# Editing a minibinder against adenine phosphoribosyltransferase

An arginine of the target, adenine phosphoribosyltransferase from Pseudomonadota, held a loop of the starting minibinder by hydrogen bonds to its backbone. Beside that loop, a short binder strand paired with a target strand, while two binder helices lay against nearby loops and hydrophobic side chains.

Target sequence: MKQHPLAQYLEAVPDFPKEGILFQDISPLLRDHFVATIDAMSLLFSAKEWAEVDYLVGVESRGFIFASALALKHDKGFVKVRKPGKLPNVHASMEYGLEYGTDKLEMQKGNGKKVIICDDLIATGGSMQAAAKLCNEVGYEVVGMACLVDLKALNSFSHDGMTVRSVIQFDD

Starting binder sequence: MEELERALEEALAEARRTQTRRAAARVFLTAMRIMEELGLADSPGFPLAPDIDYSRDRDRDRDR

The two are predicted to dock like this:
């Protein structure tokens, strides 16, 4: 098996949210293997790379789990990207496309610092692309992007020549 | 909701028939939209089509 050992802790749940879907539940991973998960995500970047990072940016809202834990581990700041109406002092907003509609993300004003953006999942890349563009627009420098799970079969996403680093990959 | 459920059924059928990345993406996106409409968007996990071999057609989707 070429998959990361942590992938074994995803629990397959049939017919959620609807019949015909196999939902991959990460709750057992978070409950019983959280430190190992954060350690694995930490290893996506070298010590030299971490030395240049000022903040972790977490994407609404599951990304907050990983971004905040990594920020604590590495003694960095933590910044949120949220859906409309959930942040005060919004500086910029960015829409991104979905198959059946659009969604929108917002950020407060940045300060020129270097950030890594974190989320739990990259599928088509739309939300991460919006978050990366927002970070640049509000005045952060994006120096990395990370996720726990990358559905590589569903995207060819990059931002400024950077790809998303991931612990668990599907169909790479 | 009924419209989304029908779209999901159609996407699943297409994915099973074709085994393509595009069909798998449509299943994922439709299922995520359904989750959002049901108030489940924060559920810790992600929806997949169970009958797709995600490794089978990686190169065939590009007309190899």
């Amino acid at each position: 098996m070429k998959q990361h050992p942590l992938a074994q802790y995803l629990e397959a749940v049939p017919d959620f949210p609807k019949e015909g879907i196999l939902f991959q539940d990460i709750s057992p991973l978070l409950r019983d293997h959280f430190v190992a998960t954060i350690d694995a995500m930490s290893l996506l970047f070298s010590a030299k790379e971490w030395a240049e990072v000022d903040y972790l940016v977490g994407v609404e809202s599951r990304g907050f789990i990983f971004a905040s834990a990594l920020a604590l581990k590495h003694d960095k700041g933590f910044v949120k990207v949220r859906k409309p109406g959930k942040l005060p002092n919004v500086h910029a907003s960015m829409e991104y496309g979905l198959e059946y509609g659009t969604d929108k993300l917002e950020m407060q004003k940045g300060n020129g610092k270097k950030v890594i953006i974190c989320d739990d999942l990259i599928a088509t890349g739309g939300s991460m692309q919006a978050a990366a563009k927002l970070c640049n627009e509000v005045g952060y420098e994006v120096v990395g992007m990370a996720c726990l799970v990358d559905l590589k079969a569903l995207n060819s996403f990059s931002h400024d020549g950077m790809t998303v680093r991931s612990v668990i990959q599907f169909d790479d | 909701m009924e419209e989304l459920e029908r779209a999901l059924e159609e996407a699943l059928a297409e994915a099973r028939r074709t085994q393509t990345r595009r069909a798998a993406a449509r299943v994922f996106l439709t299922a995520m939209r359904i989750m959002e409409e049901l108030g489940l968007a924060d559920s810790p996990g992600f929806p997949l089509a169970p009958d797709i071999d995600y490794s089978r057609d990686r190169d065939r989707d590009r007309d190899r």

All structures here were predicted, and all outcomes were calculated from their interfaces rather than measured. Each step edited the reference, the best design up to that point, and was compared with it.

## 1. Position 51

Glycine in place of Asp51 left predicted affinity about the same. Neither residue, in the loop after the binder's strand, made steady contact with the target, so removing the charge had little to disturb. The starting design remained the reference.

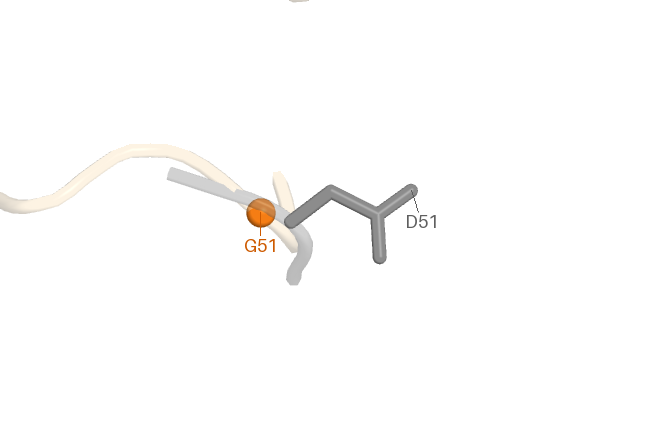
Glycine in place of Asp51, with the old side chain gray and the new residue orange; target residues would be blue, but none is close enough to be drawn. Here and below, any dashes link polar atoms that lie close in one sampled model; the text goes by what most predictions agree on, which may be fewer bonds.

## 2. Position 26

Asparagine in place of Arg26 was computed to be neutral. The arginine, on the binder's second helix, had formed a salt bridge with target Glu99, whereas the shorter, uncharged asparagine found no steady partner. That bridge apparently contributed little, as is common where water competes for charged groups. The edit was not kept.

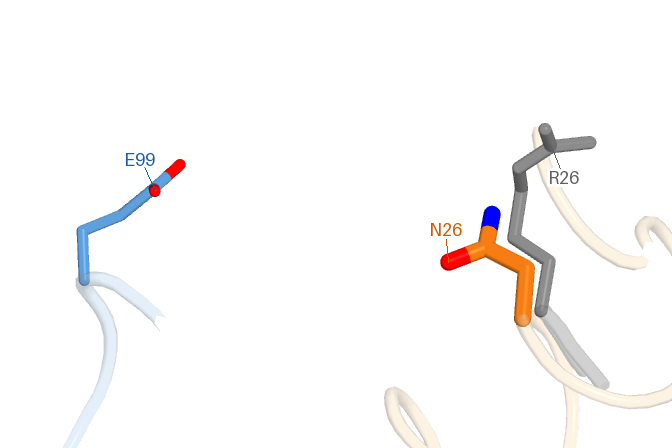
Asparagine in place of Arg26, with target Glu99.

## 3. Positions 42 and 46

Glutamate in place of Asp42, together with leucine in place of Phe46, was predicted to impair binding. The glutamate preserved the loop's hydrogen bond to target Ser61. On the strand, leucine kept the backbone pairing with target Gln24 and still met Leu121, Val149 and Phe170, but no longer reached Leu151. Binder Leu48 also lost that partner.

Poorer filling of this hydrophobic pocket was a plausible cause, although the two edits were not separated. Both were dropped.

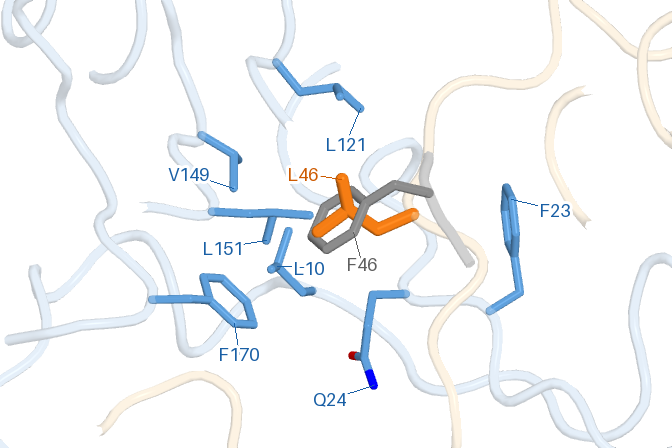
Leucine in place of Phe46, with target residues including Gln24, Leu121, Val149, Leu151 and Phe170.

## 4. Position 47

With methionine in place of Pro47, predicted affinity fell sharply. The proline had rested against target Phe23 from within the binder's strand, and the variant could not be placed on the target with confidence. Proline both restricts the backbone and offers a compact surface to an aromatic ring, and flexible methionine may have supplied neither. Pro47 stayed.

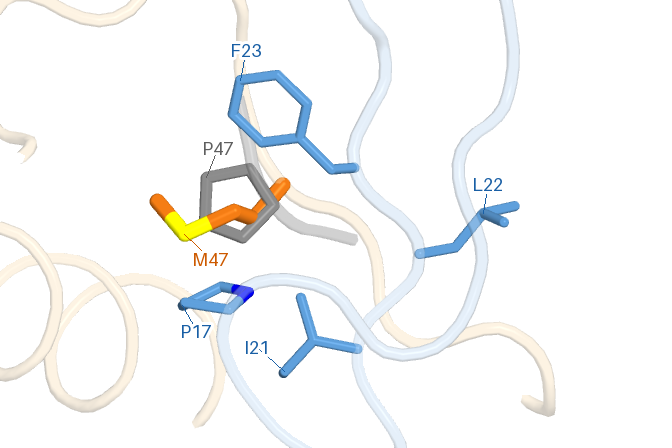
Methionine in place of Pro47, with target Pro17, Ile21, Leu22 and Phe23.

## 5. Position 48

Glutamate in place of Leu48 was computed to be strongly unfavorable. Leucine had paired its backbone with target Leu22 and laid its side chain against Gln24, Leu151 and Phe170. No reliable complex emerged for the variant, probably because a carboxylate is costly to strip of water among hydrophobic neighbors. The reference was unchanged.

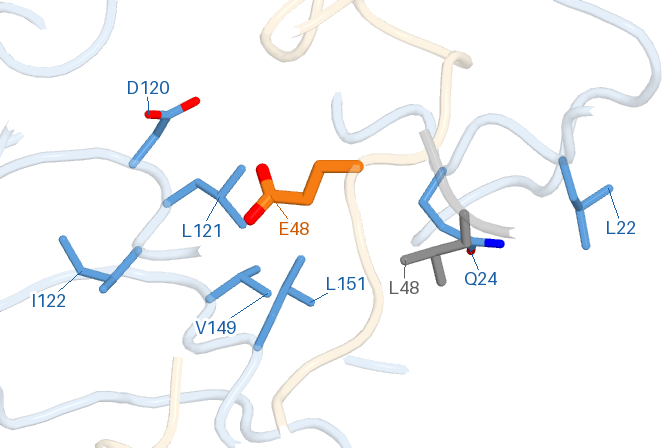
Glutamate in place of Leu48, laid onto the earlier design's pose, with target residues including Leu22, Gln24 and Leu151.

## 6. Position 29

Phenylalanine in place of Leu29 underperformed badly in silico. From the second helix, leucine had nestled against target Thr124. The variant's binding mode was uncertain, so a specific clash could not be established, but a broad, rigid ring may not have fitted the space. Leucine was retained.

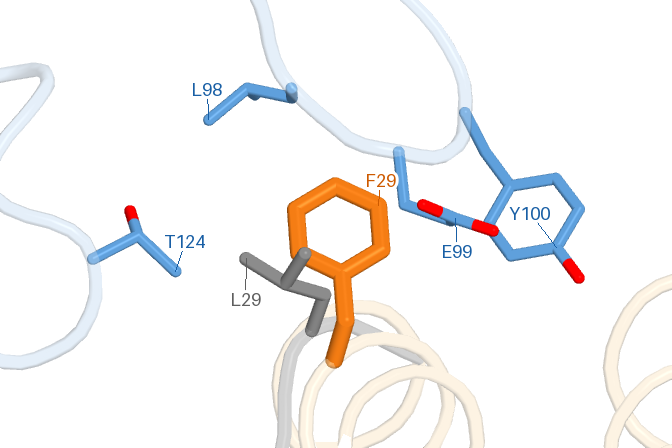
Phenylalanine in place of Leu29, laid onto the earlier design's pose, with target Leu98, Glu99, Tyr100 and Thr124.

## 7. Positions 21 and 50

Lysine in place of Arg21, combined with methionine in place of Pro50, was predicted to improve binding. On the second helix, lysine kept arginine's contact with target Ala153 and added Leu154. Just past the strand, methionine retained target Gly20 and Leu22, exchanged Ile21 for Pro14, and formed a backbone hydrogen bond with Gly20.

Proline has no backbone NH to donate, so replacing it may have let the strand pairing extend. Neither edit could be credited alone, and the pair became the reference.

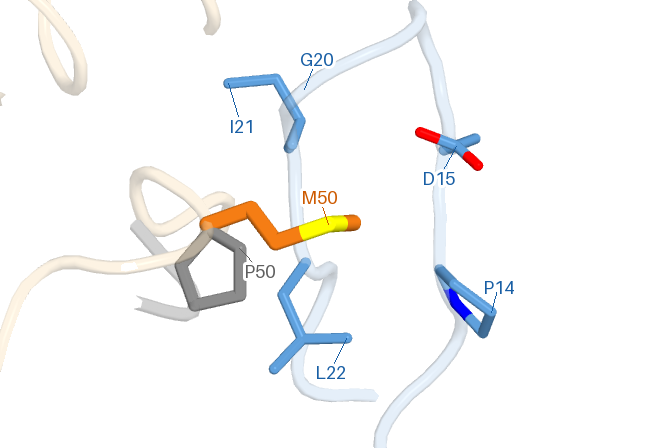
Methionine in place of Pro50, with target Pro14, Asp15, Gly20, Ile21 and Leu22.

## 8. Position 24

Predicted affinity dropped steeply with leucine in place of Ala24. The alanine, on the second helix, had only grazed target Leu154. A larger hydrophobic side chain could in principle close such a gap, but this variant yielded no trustworthy pose, and the contacts did not explain why. It was set aside.

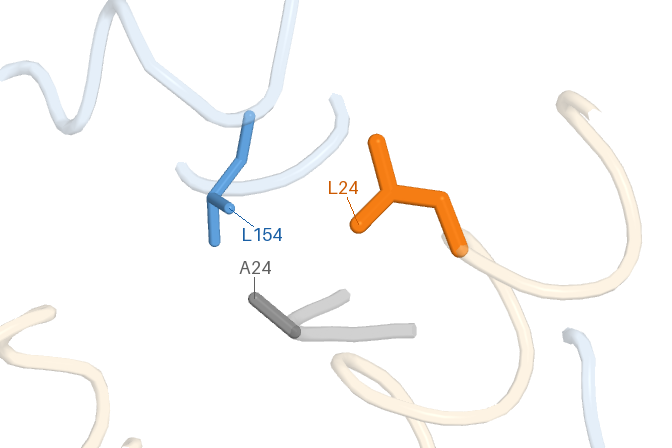
Leucine in place of Ala24, laid onto the earlier design's pose, with target Leu154.

## 9. Position 30

Valine in place of Thr30 was far inferior by the score. Threonine, also on the second helix, had lightly brushed target Tyr100, and with valine the binder's placement became uncertain. The two side chains are nearly the same shape, which suggested that the hydroxyl mattered, although so faint a contact hardly accounted for the loss. Thr30 stayed.

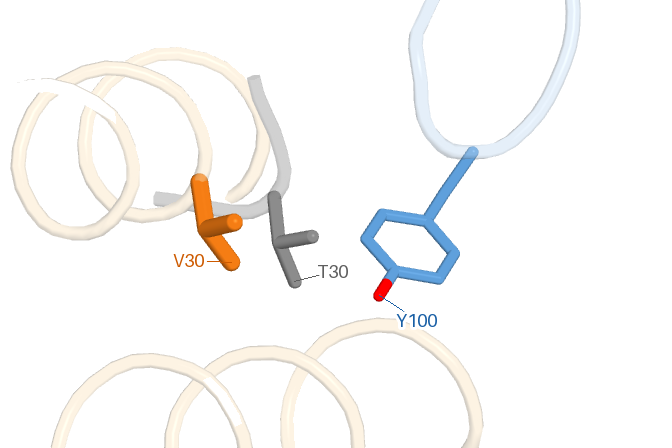
Valine in place of Thr30, with target Tyr100.

## 10. Position 40

Phenylalanine in place of Leu40 was computed to be unfavorable. Both residues, in the loop following the second helix, lay against target Phe16. Binder Gly45 gained a backbone hydrogen bond to target Arg62 while binder Ala41 lost one. The ring may have shifted the loop, though these mixed changes gave no clear cause. The edit was discarded.

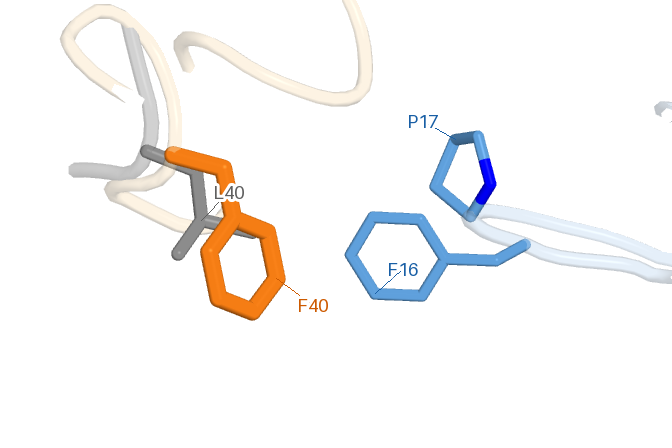
Phenylalanine in place of Leu40, with target Phe16 and Pro17.

## 11. Positions 4 and 22

Serine in place of Leu4, along with leucine in place of Arg22, was predicted to impair binding severely. Leu4, on the first helix, had covered part of target Tyr100, while Arg22, on the second, had no steady partner. The variant had no dependable docked arrangement. Losing hydrophobic contact with the tyrosine was one possible reason, and disturbing the binder's own fold was another. Neither edit was kept.

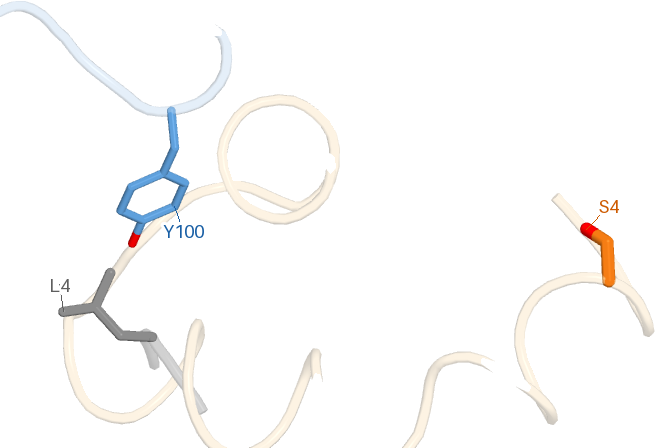
Serine in place of Leu4, laid onto the earlier design's pose, with target Tyr100.

## 12. Positions 46 and 55

With isoleucine in place of Phe46 and lysine in place of Ser55, predicted affinity fell. Isoleucine maintained the strand pairing with target Gln24 and touched Val149 and Leu151, but lost Leu121 and Phe170. In a later loop, serine had skimmed target Asp171 and Asp172, and lysine made no lasting contact.

As in step 3, a smaller aliphatic residue reached only part of the pocket that phenylalanine spanned. That pointed to position 46, though a second edit was again present. The reference stood.

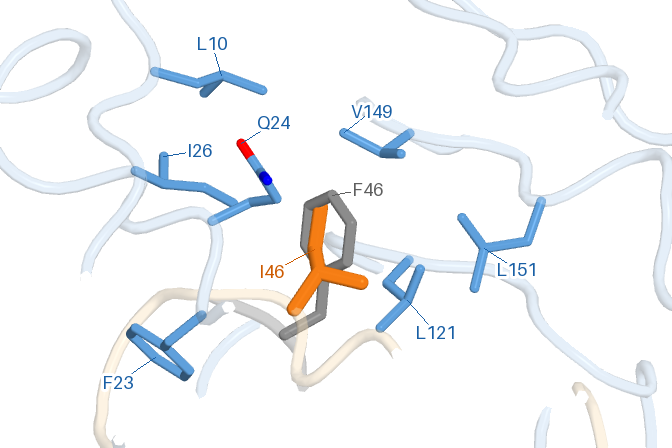
Isoleucine in place of Phe46, with target residues including Gln24, Leu121, Val149 and Leu151.

## 13. Positions 24 and 49

Leucine in place of Ala24, this time with proline in place of Ala49, outperformed the reference in silico. Leucine now settled against target Leu154, and nearby binder Lys21 gained hydrogen bonds to the backbone of target Lys152 and Asn155. Proline, at the end of the strand, made only glancing contact with target Gly20, Ile21 and Leu22.

The same leucine had fared poorly on the same reference in step 8, so its effect depended on context. Proline may have stiffened the strand in a shape that let the leucine fit, but it was never tested alone. Both edits were carried forward.

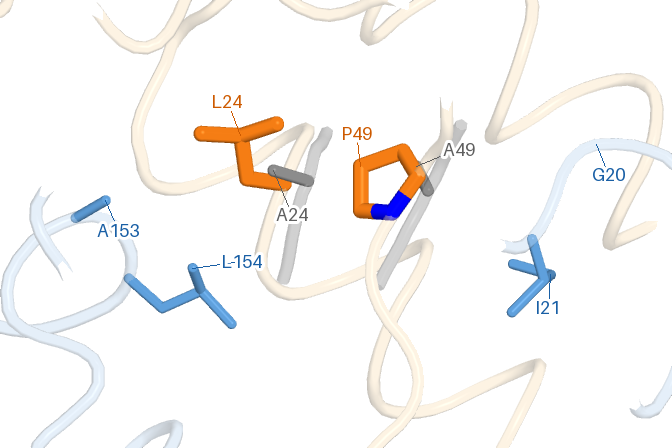
Leucine in place of Ala24 and proline in place of Ala49, with target Gly20, Ile21, Ala153 and Leu154.

## 14. Positions 16 and 58

Leucine in place of Arg16, paired with proline in place of Arg58, made no clear difference to predicted binding. Arg16, on the first helix, had scarcely reached target Gly20. Arg58, on the third, had touched target Ala153 and formed a salt bridge and hydrogen bond with Asp171. Neither replacement held a steady contact, so these interactions appeared dispensable. The pair was not adopted.

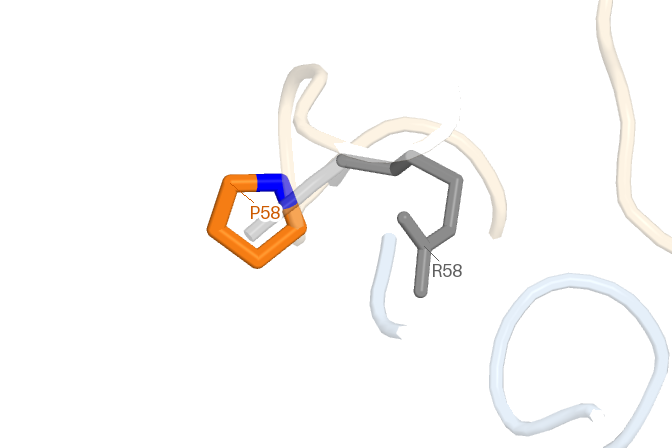
Proline in place of Arg58, with the old binder laid onto the new pose and no target residue close enough to be drawn.

## 15. Positions 40 and 64

Alanine in place of Leu40, with tyrosine in place of Arg64, was inferior by the score. Alanine kept only a trace of leucine's contact with target Phe16. At the binder's tail, arginine had brushed target Met1, and tyrosine found no stable partner. Taken with step 10, this suggested that a medium-sized side chain suited position 40, although the tail edit could have contributed. Both edits were dropped.

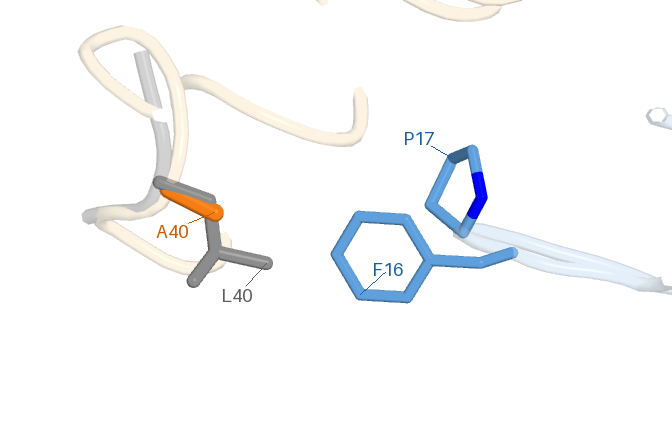
Alanine in place of Leu40, with target Phe16 and Pro17.

## 16. Position 43

Predicted affinity rose with tyrosine in place of Ser43. Serine, in the loop before the strand, had engaged target Arg62 through its backbone. Tyrosine kept that bond, lay against target Phe23 and Asp25, and added hydrogen bonds to Asp25 and Ser27. Binder Met35 also gained contact with target Phe16.

A ring tipped with a hydroxyl seemed well matched to this partly aromatic, partly polar patch. Here the gain belonged to a single edit, and the variant became the reference.

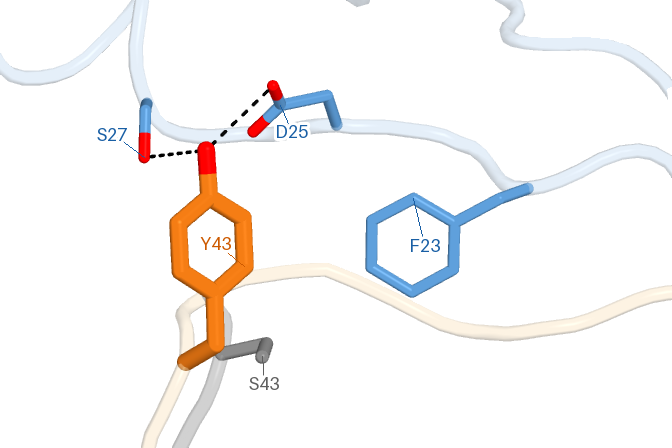
Tyrosine in place of Ser43, with target Phe23, Asp25 and Ser27.

## 17. Position 1

Isoleucine in place of Met1 underperformed in silico. The binder's first residue had been in marginal contact with target Lys18, and isoleucine had no steady contact. Far along the chain, binder Ala41 lost its backbone bond to target Arg62, but the contacts did not show how the edit caused that. Met1 was retained.

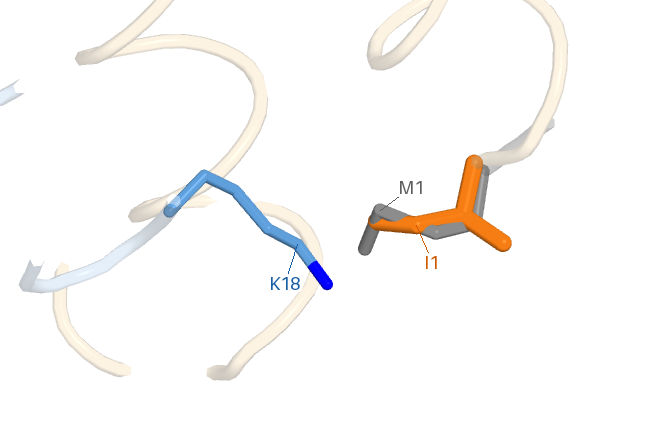
Isoleucine in place of Met1, with target Lys18.

## 18. Position 41

Glutamate in place of Ala41 was about level with the reference by the score. This loop position still bonded to target Arg62 through its backbone, an interaction that needs no particular side chain. The new carboxylate gained no partner, and binder Met35 lost contact with target Phe16. The edit was not taken up.

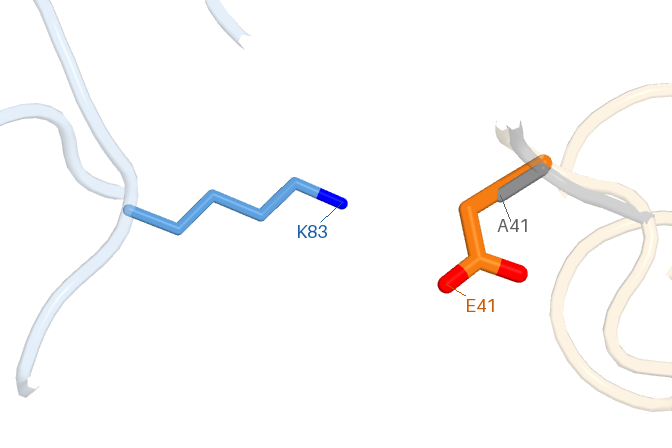
Glutamate in place of Ala41, with target Lys83.

## 19. Positions 21 and 28

Threonine in place of Lys21, together with methionine in place of Phe28, was computed to be highly unfavorable. Lysine had stretched along target Ala153 and Leu154 and hydrogen-bonded to Ser156 and the backbone of Lys152 and Asn155. Phenylalanine had sat among target Leu121, Ala123, Leu151 and Leu154.

The variant could not be confidently positioned. Threonine probably lacked lysine's reach, and methionine the ring's broad face, but either loss could have been responsible. The reference was kept.

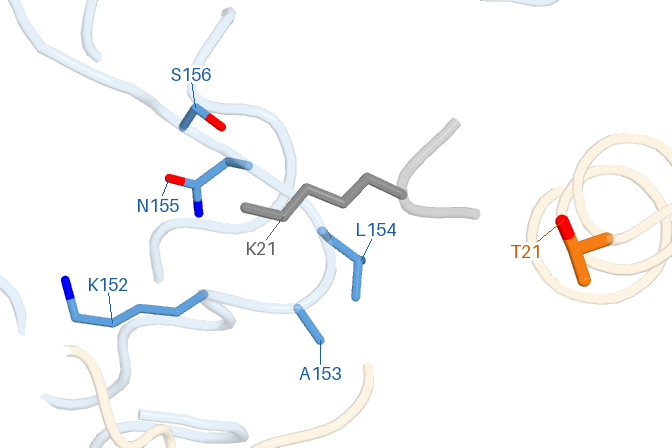
Threonine in place of Lys21, laid onto the earlier design's pose, with target Lys152, Ala153, Leu154, Asn155 and Ser156.

## The final design

The best design was the one from step 16, carrying Lys21, Leu24, Tyr43, Pro49 and Met50. It was far superior to the start by the score, and its interface was confidently predicted.

Final binder sequence: MEELERALEEALAEARRTQTKRALARVFLTAMRIMEELGLADYPGFPLPMDIDYSRDRDRDRDR

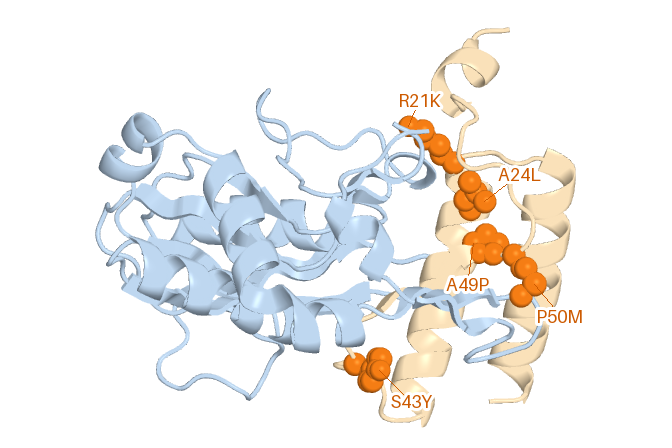
The whole final complex, with the target pale blue, the binder pale orange and the side chains that differ from the start as orange spheres.

## What this target wants from a binder

The predictions favored a binder strand paired with target Gly20, Leu22 and Gln24. Along it, they favored an aromatic ring at position 46 to span target Leu121, Val149, Leu151 and Phe170, proline at 47 against target Phe23, and a hydrophobic residue at 48. Methionine at 50, adopted with lysine at 21, extended the pairing. In the preceding loop, they favored leucine at 40, backbone hydrogen bonds to target Arg62, and tyrosine at 43 to reach target Asp25 and Ser27.

On the second helix, the favored arrangement had a long hydrogen-bond donor at 21, phenylalanine at 28, leucine at 29 and threonine at 30, whose hydrogen bond to target Tyr100 appeared in the final model. Leucine at 24 was favored only alongside proline at 49.

The predictions argued against charge at 48, extra bulk at 29 or 40, valine at 30 and isoleucine at 1. Less firmly, because the edits came in pairs, they disfavored smaller residues at 4, 21, 28, 40 and 46. Salt bridges to target Glu99 and Asp171 could be lost with little computed effect, so close hydrophobic fit and well-placed hydrogen bonds appeared to matter more.